Biochemist: Our target is the protein component of ribonuclease P from the bacterial family Rikenellaceae, possibly one domain of it. Ribonuclease P is the enzyme that trims the leading end of precursor transfer RNAs. The binder is an antibody Fv, a heavy and a light variable domain, numbered sequentially along each chain. Here are the sequences.
Target: MTKVERLHTEGKKYYSYPYRLYVLDNTDGDADETVISVPKKIFKRAVKRNLVRRRTREALRHIKKECPDFAGKDILMVYTANEILEYGKIAECLSNALAKVAQGA
Starting binder: VH: QVQLQESGPGLVKPSETLSLTCTVSGGSITGAFIFWTWIRQSPGKGLEWIGHILLGGITDYNPSLKSRLTISIDTSKTQFSLKLSSVTAADTAIYYCVRYNSAPPSDIWGQGTMVTVSS VL: DIQMTQSPSSLSASVGDRVTITCQASQDVSDNLNWYQQKPGKAPKLLIYDATNLQTGVPSRFSGSGSGTDFTFTISSLQPEDIATYFCQHNTYPGRAFGGGTKVEIK

Here is the predicted structure of the unmutated complex.
């Protein structure tokens, strides 16, 4: 079973527009993994999907730098909006979504 | 321990820019889940969220105000600020600065400062 | 924009009464709904976050319920110190609009 399949199947679910999150504790002793999924059904062009992934990764990097409480977790992030949000909106929305994960910890 | 205090002019003329500063003491002005927020309240009216600024300078503004609104943060002075341009009498309110932590949720409010827009 | 419709705008009740306040969001906000108390002359204070969770130090007579678009705030047994205006606010994107408030008085 792939990490993504395991996260989908066994992960604790969180939703905060536009992100659906699936979270597992990383108890395997390997590096924490974050997967960003941008649905091809909604964004058929790879350049659009890659733009959302890059913006999400940059926002996540900034959040993790300021909050180490996410150490020890594997996370699948599914982008569910049908439009490409500006970086500022992505960063705020990702902060809201990850705040729910931090509360649940 | 963390305390917030609003400062700025209490009287602003119509068409000018309202400028307020929130000074944060007893703690740092950083944090991944902290929303440095401005909220206002007209006398006898409800609360209105103005906007906020997050880590890295990321802002979100009330749509009704955003064309006139700038929120900024100065980490070296432990301050964040509000500028609202082209004010009218409708902008007369008590202005609060708020530290909203979203993980875990908690809030710290300033005392509020009355701003009157009048000729 | 997500709008919050809060009712009633005011109410009067006796000490010991059960008080119920409702909020309706114009769009699904999931559980992202906070309740605030504002006593006369004071800044507001967060009582309930994410629809149902009591903030630290808030008495257990306060509770919240609901998800999606319909939310309820309850004071199980009204006390004299609960005289205040109560506000809901959605805590999601876009915006973070407050409801119009409910002024609670003792009759």
């Amino acid at each position: 079973m792939t990490k993504v399949e395991r996260l989908h199947t066994e992960g604790k679910k969180y939703y905060s527009y536009p992100y659906r999150l699936y979270v597992l504790d990383n108890t395997d002793g390997d590096a924490d993994e974050t997967v960003i999924s941008v649905p091809k059904k909604i964004f058929k062009r790879a350049v659009k999907r890659n733009l959302v992934r890059r913006r999400t990764r940059e926002a996540l990097r900034h959040i993790k730098k300021e909050c180490p409480d996410f150490a020890g977790k594997d996370i699948l992030m599914v982008y569910t909006a049908n439009e490409i949000l500006e970086y500022g909106k992505i960063a705020e929305c990702l902060s809201n979504a990850l705040a729910k994960v931090a509360q649940g910890a | 321990q963390v305390q917030l205090q609003e400062s700025g002019p209490g009287l602003v003329k119509p068409s000018e820019t309202l400028s307020l500063t929130c000074t944060v003491s007893g703690g740092s002005i950083t944090g991944a889940f902290i929303f440095w927020t401005w909220i206002r309240q007209s006398p006898g009216k409800g609360l209105e969220w103005i906007g906020h600024i997050l880590l890295g300078g990321i802002t979100d503004y009330n749509p009704s105000l955003k064309s006139r609104l700038t929120i900024s943060i100065d980490t070296s002075k432990t301050q964040f600020s509000l500028k609202l341009s082209s004010v009218t009498a409708a902008d007369t309110a008590i202005y609060y600065c708020v530290r909203y932590n979203s993980a875990p949720p908690s809030d710290i409010w300033g005392q509020g400062t009355m701003v009157t827009v009048s000729s | 924009d997500i709008q919050m419709t809060q009712s009633p705008s005011s109410l009067s009740a006796s000490v010991g009464d059960r008080v119920t306040i409702t909020c309706q969001a114009s769009q699904d906000v999931s559980d992202n709904l906070n309740w605030y108390q504002q006593k006369p002359g004071k800044a507001p204070k967060l009582l309930i976050y994410d629809a149902t969770n009591l903030q630290t130090g808030v008495p257990s007579r306060f509770s919240g319920s609901g998800s999606g678009t319909d939310f309820t705030f309850t004071i199980s047994s009204l006390q004299p110190e609960d005289i205040a205006t109560y506000f809901c606010q959605h805590n999601t994107y876009p915006g973070r609009a407050f409801g119009g408030g409910t002024k609670v008085e003792i009759k």
What should a reader know about the evidence, and where does the binder sit?

Structural biologist: No laboratory measurements stand behind any of this: the structures and the effects on binding are all computed. The modelled site is mostly helical. One part is greasy, with the target's Cys67, Phe70, Leu98, Ala99 and Ala102, and heavy Phe33 sits there. Around it lie charged residues: the target's Glu66, Lys89, Glu92 and Lys100. In the starting model, heavy His52 hydrogen-bonds to Glu92, light Arg96 forms a salt bridge with it, and light Asp31 pairs with Lys100. Light Tyr93 rests on Lys89 and Cys93.

Biochemist: The first round changes three light-chain residues at once: p.Asn32Glu/p.Thr92Phe/p.Pro94Ser. Position 32 is in CDR-L1, the other two in CDR-L3. What happens?

Structural biologist: The combination is predicted to be advantageous, so all three substitutions enter the template. Asn32 hydrogen-bonds to the target's Lys100; Glu32 forms a salt bridge with that lysine and also hydrogen-bonds to Ser16. Thr92 and Pro94 have no steady contact, whereas Phe92 lies against Tyr17 and Ser94 hydrogen-bonds to Lys89. Heavy Phe33 also gains contact with Ile63. Acid facing lysine and ring facing tyrosine are both sensible chemistry, but the three arrive together, so none can claim the gain.

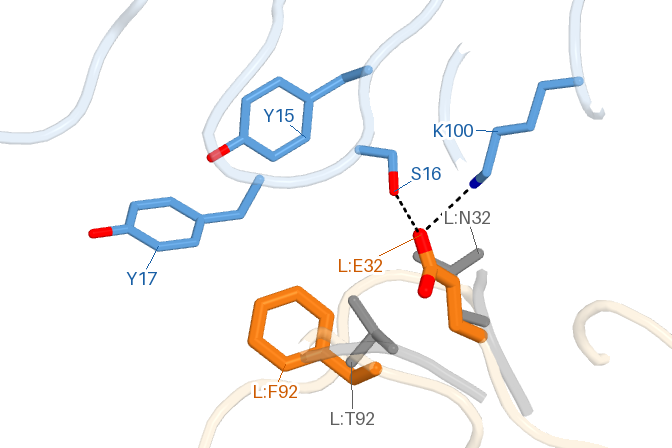
Light p.Asn32Glu and p.Thr92Phe, with the old side chains in gray, the new ones in orange and the target's Tyr15, Ser16, Tyr17 and Lys100 in blue. Only one of the repeated predictions is pictured each time, with dashes for its possible hydrogen bonds; the text counts only contacts that most of the models share.

Biochemist: Phe92 of the light chain is now in the template. What if the next round makes it methionine, p.Phe92Met?

Structural biologist: That substitution is predicted to be severely damaging, and the template stays as it is. Phe92 rests on the target's Tyr17. With Met92 the model no longer settles on a reliable arrangement, so there are no new contacts to interpret. Methionine is also greasy, so hydrophobicity alone doesn't seem to be enough; the likely loss is the aromatic ring beside Tyr17.

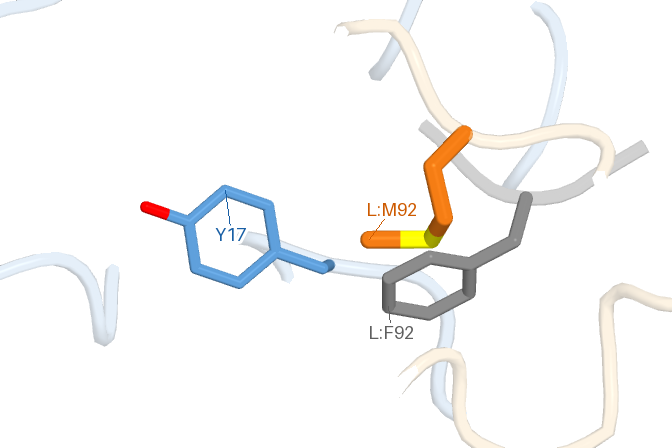
Light p.Phe92Met, shown with the target's Tyr17.

Biochemist: Two residues along in CDR-L3, light Ser94 hydrogen-bonds to the target's Lys89. How does p.Ser94Leu fare?

Structural biologist: It is predicted to be tolerated, with essentially no change, so serine stays. Leu94 gives up the hydrogen bond to Lys89 and instead lies against Glu92 and Cys93. A polar contact is exchanged for greasy ones, and the two probably come close to balancing.

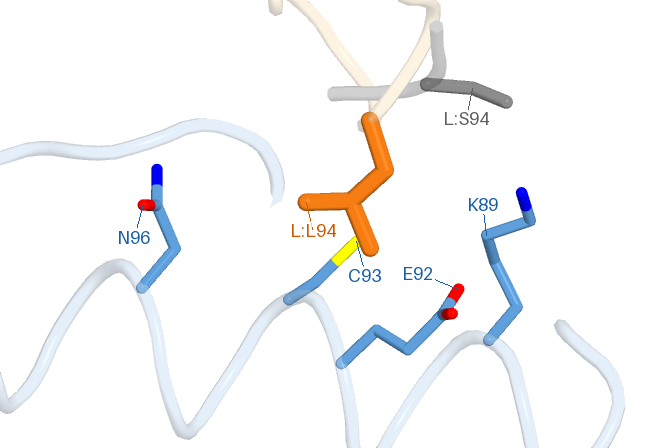
Light p.Ser94Leu, shown with the target's Lys89, Glu92, Cys93 and Asn96.

Biochemist: Now the heavy chain. Phe35 in CDR-H1 lies against the target's Glu92. What does p.Phe35Pro do?

Structural biologist: It is expected to hurt badly, and the template keeps Phe35. The proline version gives no dependable pose, so its contacts can't be read. Proline is smaller and stiffens the backbone, which may deprive this spot of a side chain able to reach Glu92.

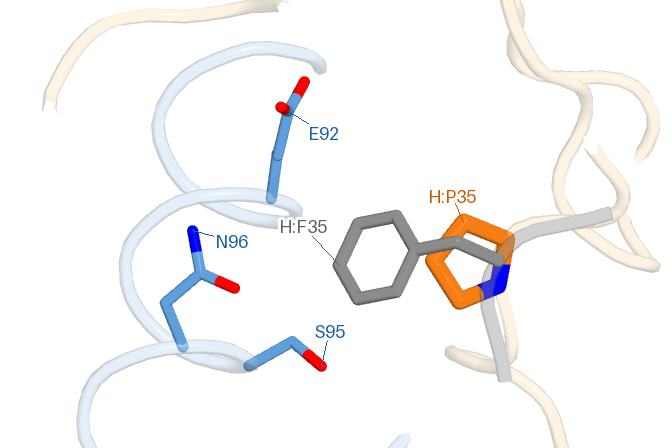
Heavy p.Phe35Pro, laid onto the earlier design's pose, with the target's Glu92, Ser95 and Asn96.

Biochemist: The next round spans both chains: heavy p.Gly31Asp/p.Ala32Ser with light p.Asp50Val. The heavy positions are in CDR-H1, the light one in CDR-L2. What is the result?

Structural biologist: Together they are predicted to be strongly damaging, and none is kept. In the template, heavy Ala32 rests on the target's Ile63 and Glu66, heavy Gly31 only grazes Glu66, and light Asp50 has slight contact with Gln103. The modelled pose becomes unreliable once all three change. Placing acidic Asp31 near acidic Glu66 could contribute through repulsion, but no round separates the three, so the blame can't be assigned.

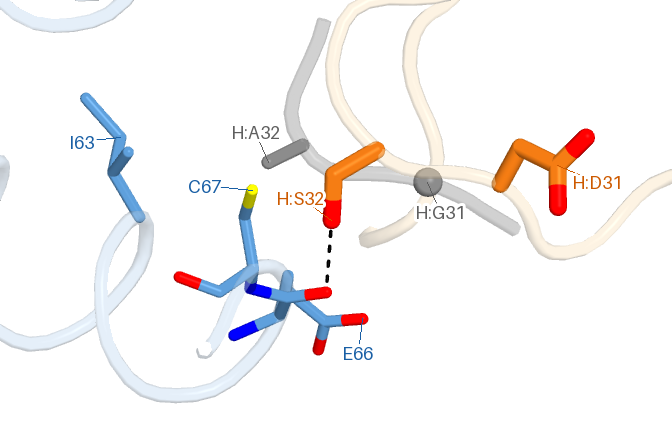
Heavy p.Gly31Asp and p.Ala32Ser, shown with the target's Ile63, Glu66 and Cys67.

Biochemist: Heavy Asp60 in CDR-H2 has a mixed setting: a salt bridge with the target's Lys89, but also Glu92, another acid, close by. Is p.Asp60Ala better or worse?

Structural biologist: Much worse: the substitution is predicted to be highly damaging, so Asp60 remains. Alanine relieves the like-charge strain with Glu92 but abandons the salt bridge with Lys89, and the model loses its confident pose. The probable reason is that a small, nonpolar side chain can't replace a polar one between two charged residues.

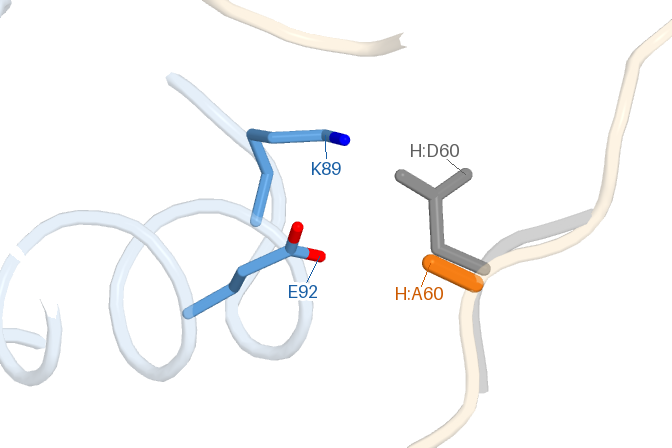
Heavy p.Asp60Ala, laid onto the earlier design's pose, with the target's Lys89 and Glu92.

Biochemist: Heavy Phe33 in CDR-H1 touches the target's Ile63, Cys67, Phe70, Ser95, Leu98 and Ala99. Would a branched aliphatic side chain do, as in p.Phe33Ile?

Structural biologist: No, p.Phe33Ile is expected to hurt severely, and phenylalanine stays. No trustworthy pose emerges with Ile33. Isoleucine is hydrophobic but smaller and not aromatic, so it probably fills this greasy area less well.

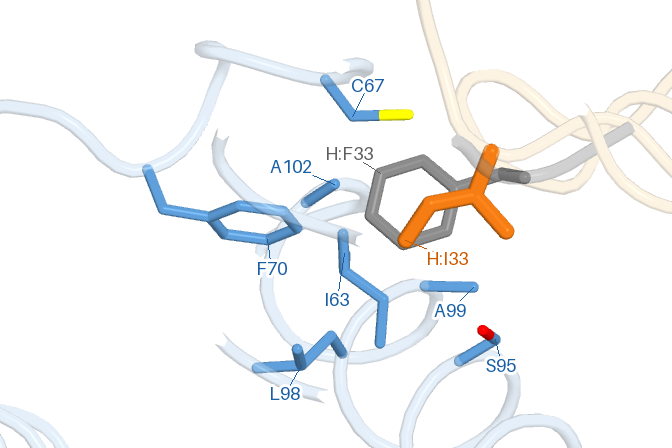
Heavy p.Phe33Ile, shown with the target's Ile63, Cys67, Phe70, Ser95, Leu98, Ala99 and Ala102.

Biochemist: Back to heavy Phe35, still lying against the target's Glu92. What does p.Phe35Lys do?

Structural biologist: This one is predicted to be advantageous, and Lys35 joins the template. Phe35 offers Glu92 only contact, whereas Lys35 forms a salt bridge with it and a hydrogen bond to Asn96. Light Ser94 also comes to rest on Lys89. A positive charge facing an acid is the natural explanation for the predicted gain.

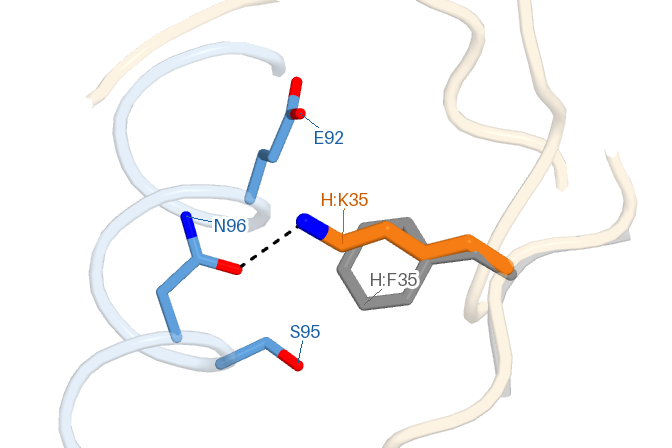
Heavy p.Phe35Lys, shown with the target's Glu92, Ser95 and Asn96.

Biochemist: Light Tyr93 in CDR-L3 touches the target's Tyr17, Lys89 and Cys93. How does p.Tyr93Arg compare?

Structural biologist: It is predicted to be very damaging, so Tyr93 is retained. Arg93 stays against Tyr17 and adds a hydrogen bond to it, but contact with Lys89 and Cys93 disappears. Farther off, light Asp31 loses its salt bridge with Lys100, and light Glu32 its hydrogen bond to Ser16. Arginine's positive charge is a poor match for nearby Lys89, which may be part of the cause.

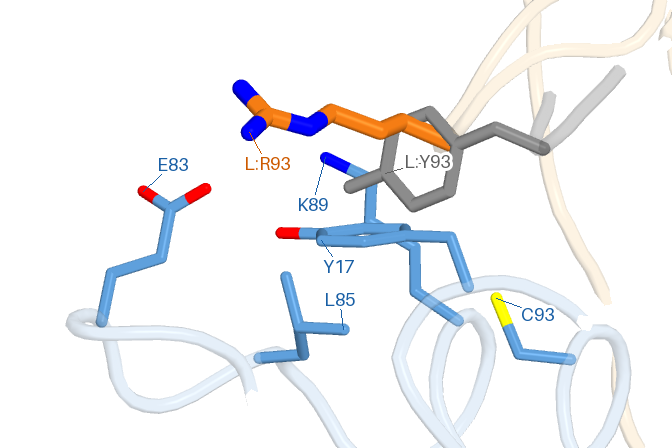
Light p.Tyr93Arg, shown with the target's Tyr17, Glu83, Leu85, Lys89 and Cys93.

Biochemist: Heavy Asp60 again, now with a closer relative: p.Asp60Asn. Does losing only the charge matter?

Structural biologist: Hardly at all, it seems: the substitution is predicted to be tolerated, and aspartate stays. Asn60 loses the salt bridge with the target's Lys89 and only lightly touches Lys89 and Glu92. Heavy Lys35 and His52 pick up contact with Glu92, while light Ser94 lets go of Lys89. Asparagine is nearly the same size and still polar, and it removes the like-charge strain with Glu92, which may offset the lost salt bridge.

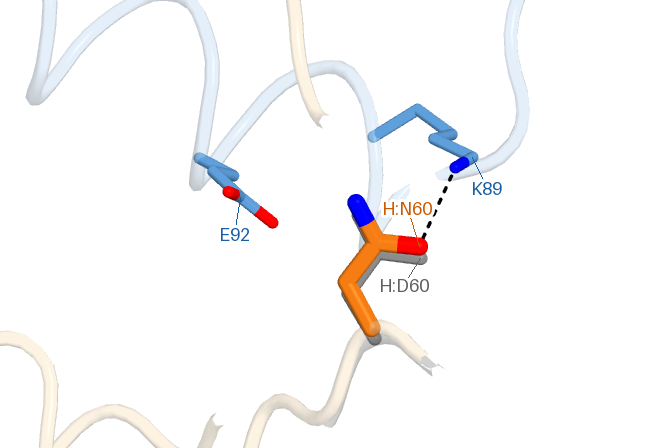
Heavy p.Asp60Asn, shown with the target's Lys89 and Glu92.

Biochemist: In CDR-H3, heavy Ala103 rests on the target's Ala99. What follows from the larger p.Ala103Met?

Structural biologist: The substitution is expected to hurt, though less drastically than many others, and alanine stays. Met103 shifts to Cys67 and Ala102. Heavy Lys35 gains contact with Glu92, and light Tyr93 gains a backbone hydrogen bond to Lys89. Against that, heavy Ala32 loses its contact with Cys67 and its backbone hydrogen bond to Ser95, and heavy Phe33 loses Ala102. The longer side chain probably crowds its neighbors.

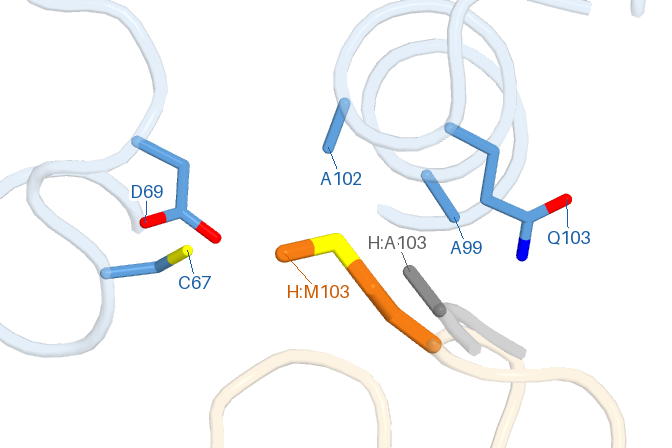
Heavy p.Ala103Met, shown with the target's Cys67, Asp69, Ala99, Ala102 and Gln103.

Biochemist: Next door, heavy Ser102 only grazes the target's Ala99 and Gln103. What does p.Ser102Gly change?

Structural biologist: It is predicted to be advantageous, and Gly102 enters the template. The backbone at Gly102 now hydrogen-bonds to Gln103, heavy Ala103 adds contact with Ala102, and heavy Lys35 lies against Glu92. There are losses too: Lys35's salt bridge with Glu92, heavy Ala32's contact with Cys67 and light Ser94's with Lys89. Glycine's small size may let the loop sit closer, but with contacts moving both ways, they don't fully explain the gain.

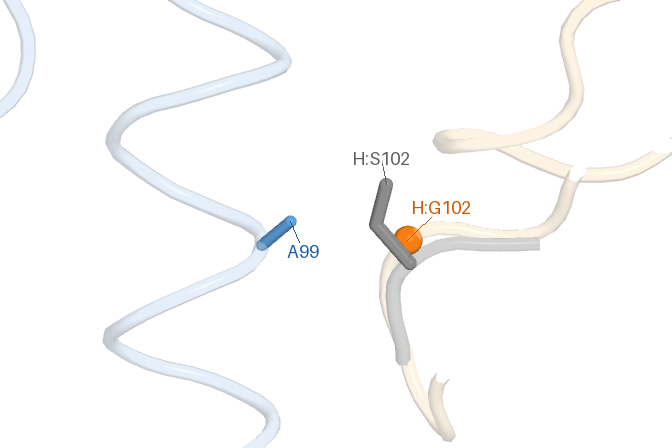
Heavy p.Ser102Gly, shown with the target's Ala99.

Biochemist: Light Thr52 in CDR-L2 has no steady contact with the target. Does p.Thr52Ser matter?

Structural biologist: It is predicted to be tolerated, with no meaningful difference, and threonine remains. Ser52 has no steady contact either. Swapping one small hydroxyl-bearing residue for another away from the interface would be expected to change little.

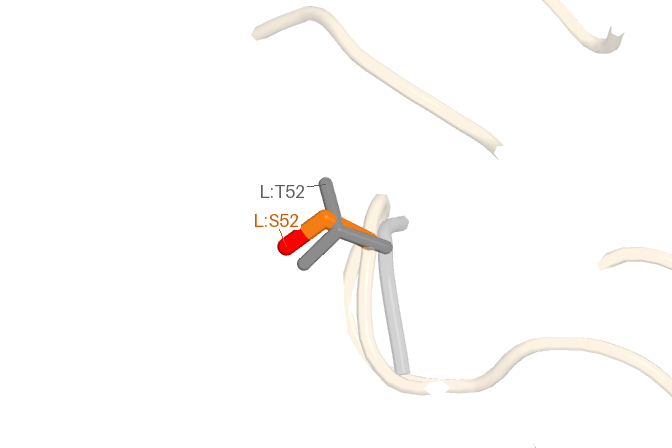
Light p.Thr52Ser, with no target residue close enough to be drawn.

Biochemist: One more option for heavy Asp60 is to reverse its charge. What about p.Asp60Lys?

Structural biologist: That is expected to hurt a great deal, so the template keeps Asp60. Lys60 does lie against the target's Glu92, its opposite charge, but the salt bridge with Lys89 is gone and heavy Leu54 loses its contact with Glu92. Setting a positive charge near Lys89 is the likely problem, and it fits with neutral asparagine being tolerated here.

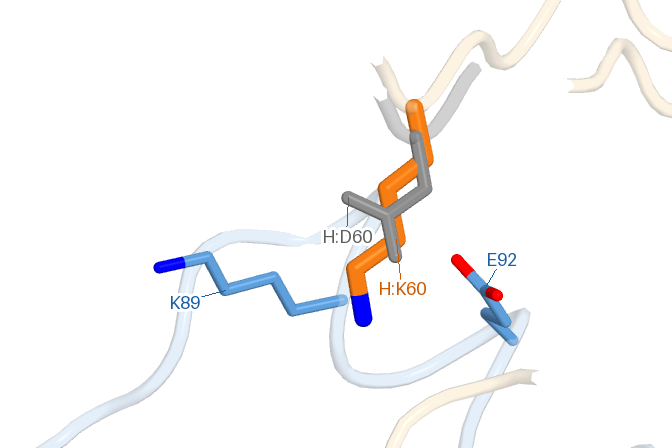
Heavy p.Asp60Lys, shown with the target's Lys89 and Glu92.

Biochemist: Heavy Phe33 now reaches the target's Ala102 as well as its earlier partners. How does a long, charged side chain do there, p.Phe33Arg?

Structural biologist: It is predicted to be profoundly damaging, and Phe33 stays. The model finds no dependable pose for Arg33. Burying a positive charge among Ile63, Phe70, Leu98 and the alanines is unfavorable, which probably accounts for the result.

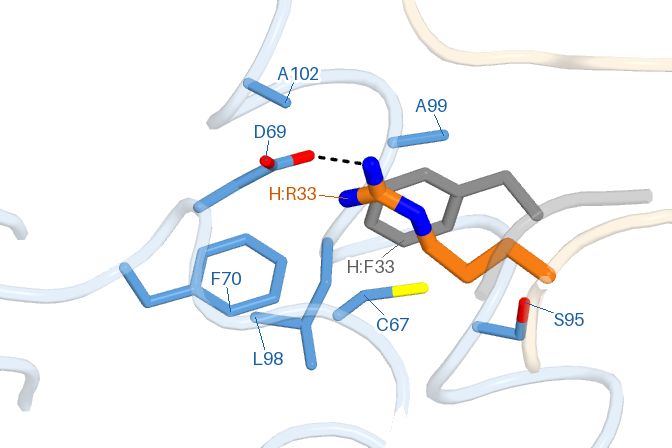
Heavy p.Phe33Arg, shown with the target's Cys67, Asp69, Phe70, Ser95, Leu98, Ala99 and Ala102.

Biochemist: And a long but uncharged one at the same place, p.Phe33Met?

Structural biologist: Also predicted to be severely damaging, so the template is unchanged. Met33 keeps contact with the target's Cys67, Phe70, Ser95, Leu98 and Ala99 but loses Ile63 and Ala102, and heavy Ala32 loses its backbone hydrogen bond to Ser95. So many contacts survive that the list alone doesn't explain so large a drop. The missing aromatic ring is a reasonable suspect.

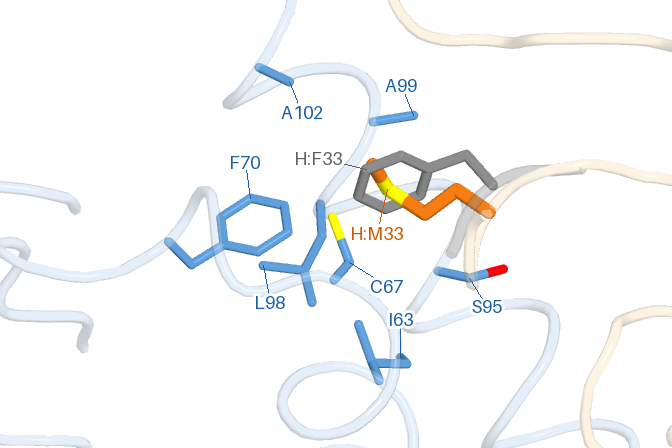
Heavy p.Phe33Met, shown with the target's Ile63, Cys67, Phe70, Ser95, Leu98, Ala99 and Ala102.

Biochemist: Heavy Thr30, at the edge of CDR-H1, just brushes the target's Glu66. What does p.Thr30His bring?

Structural biologist: It is predicted to be tolerated, neither better nor worse overall, and threonine stays. His30 hydrogen-bonds to Glu66 and lies against it, and the backbone of heavy Gly31 adds another hydrogen bond there. Even so, the predicted binding doesn't improve. Perhaps these contacts are too exposed to count for much, though the model doesn't settle it.

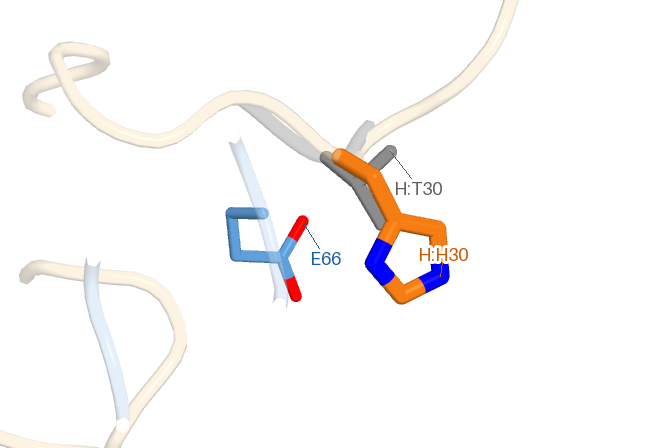
Heavy p.Thr30His, shown with the target's Glu66.

Biochemist: Where does that leave the template, and what does this target want from a binder?

Structural biologist: The overall best carries light Glu32, Phe92 and Ser94 with heavy Lys35 and Gly102, and is predicted to be far better than the starting design.
Best design: VH: QVQLQESGPGLVKPSETLSLTCTVSGGSITGAFIKWTWIRQSPGKGLEWIGHILLGGITDYNPSLKSRLTISIDTSKTQFSLKLSSVTAADTAIYYCVRYNGAPPSDIWGQGTMVTVSS VL: DIQMTQSPSSLSASVGDRVTITCQASQDVSDELNWYQQKPGKAPKLLIYDATNLQTGVPSRFSGSGSGTDFTFTISSLQPEDIATYFCQHNFYSGRAFGGGTKVEIK

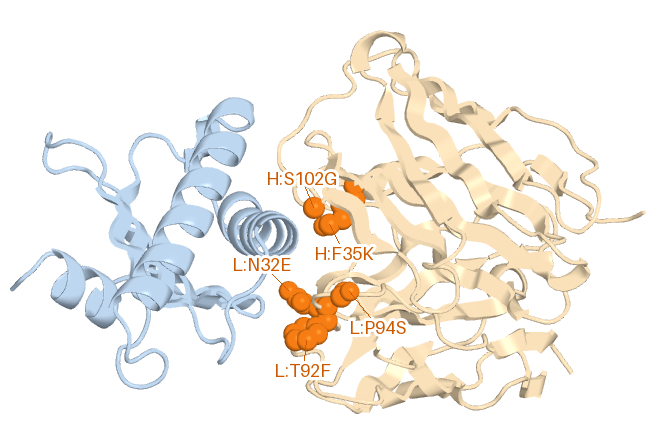
The whole final complex, with the target in pale blue, the binder in pale orange and the side chains that differ from the start as orange spheres.

Biochemist: Which positions carry the interface, and what does each need?

Structural biologist: The predictions favor an aromatic anchor at heavy 33, in the greasy area around the target's Phe70 and Leu98; isoleucine, methionine and arginine all fail there. Light 92 also favors phenylalanine over methionine beside Tyr17, and light 93 favors tyrosine over arginine. At heavy 35, facing Glu92, lysine is preferred to phenylalanine, and proline is to be avoided. Heavy 60, between Lys89 and Glu92, accepts aspartate or asparagine but not alanine or lysine. In CDR-H3, small residues are favored: glycine over serine at 102, alanine over methionine at 103.

Biochemist: And where should a designer stay cautious?

Structural biologist: Light Glu32 suits Lys100 on paper, but it was only tried alongside two other changes, so its own share is unknown. The same doubt covers heavy 31 and 32 and light 50, which failed as a group. Light 94 and 52 and heavy 30 tolerate the substitutions tried, so they look like less rewarding places to seek gains. In general, the predictions favor matching charge to charge at the rim, keeping aromatic rings where they already fit, and not counting on an extra contact to mean tighter binding.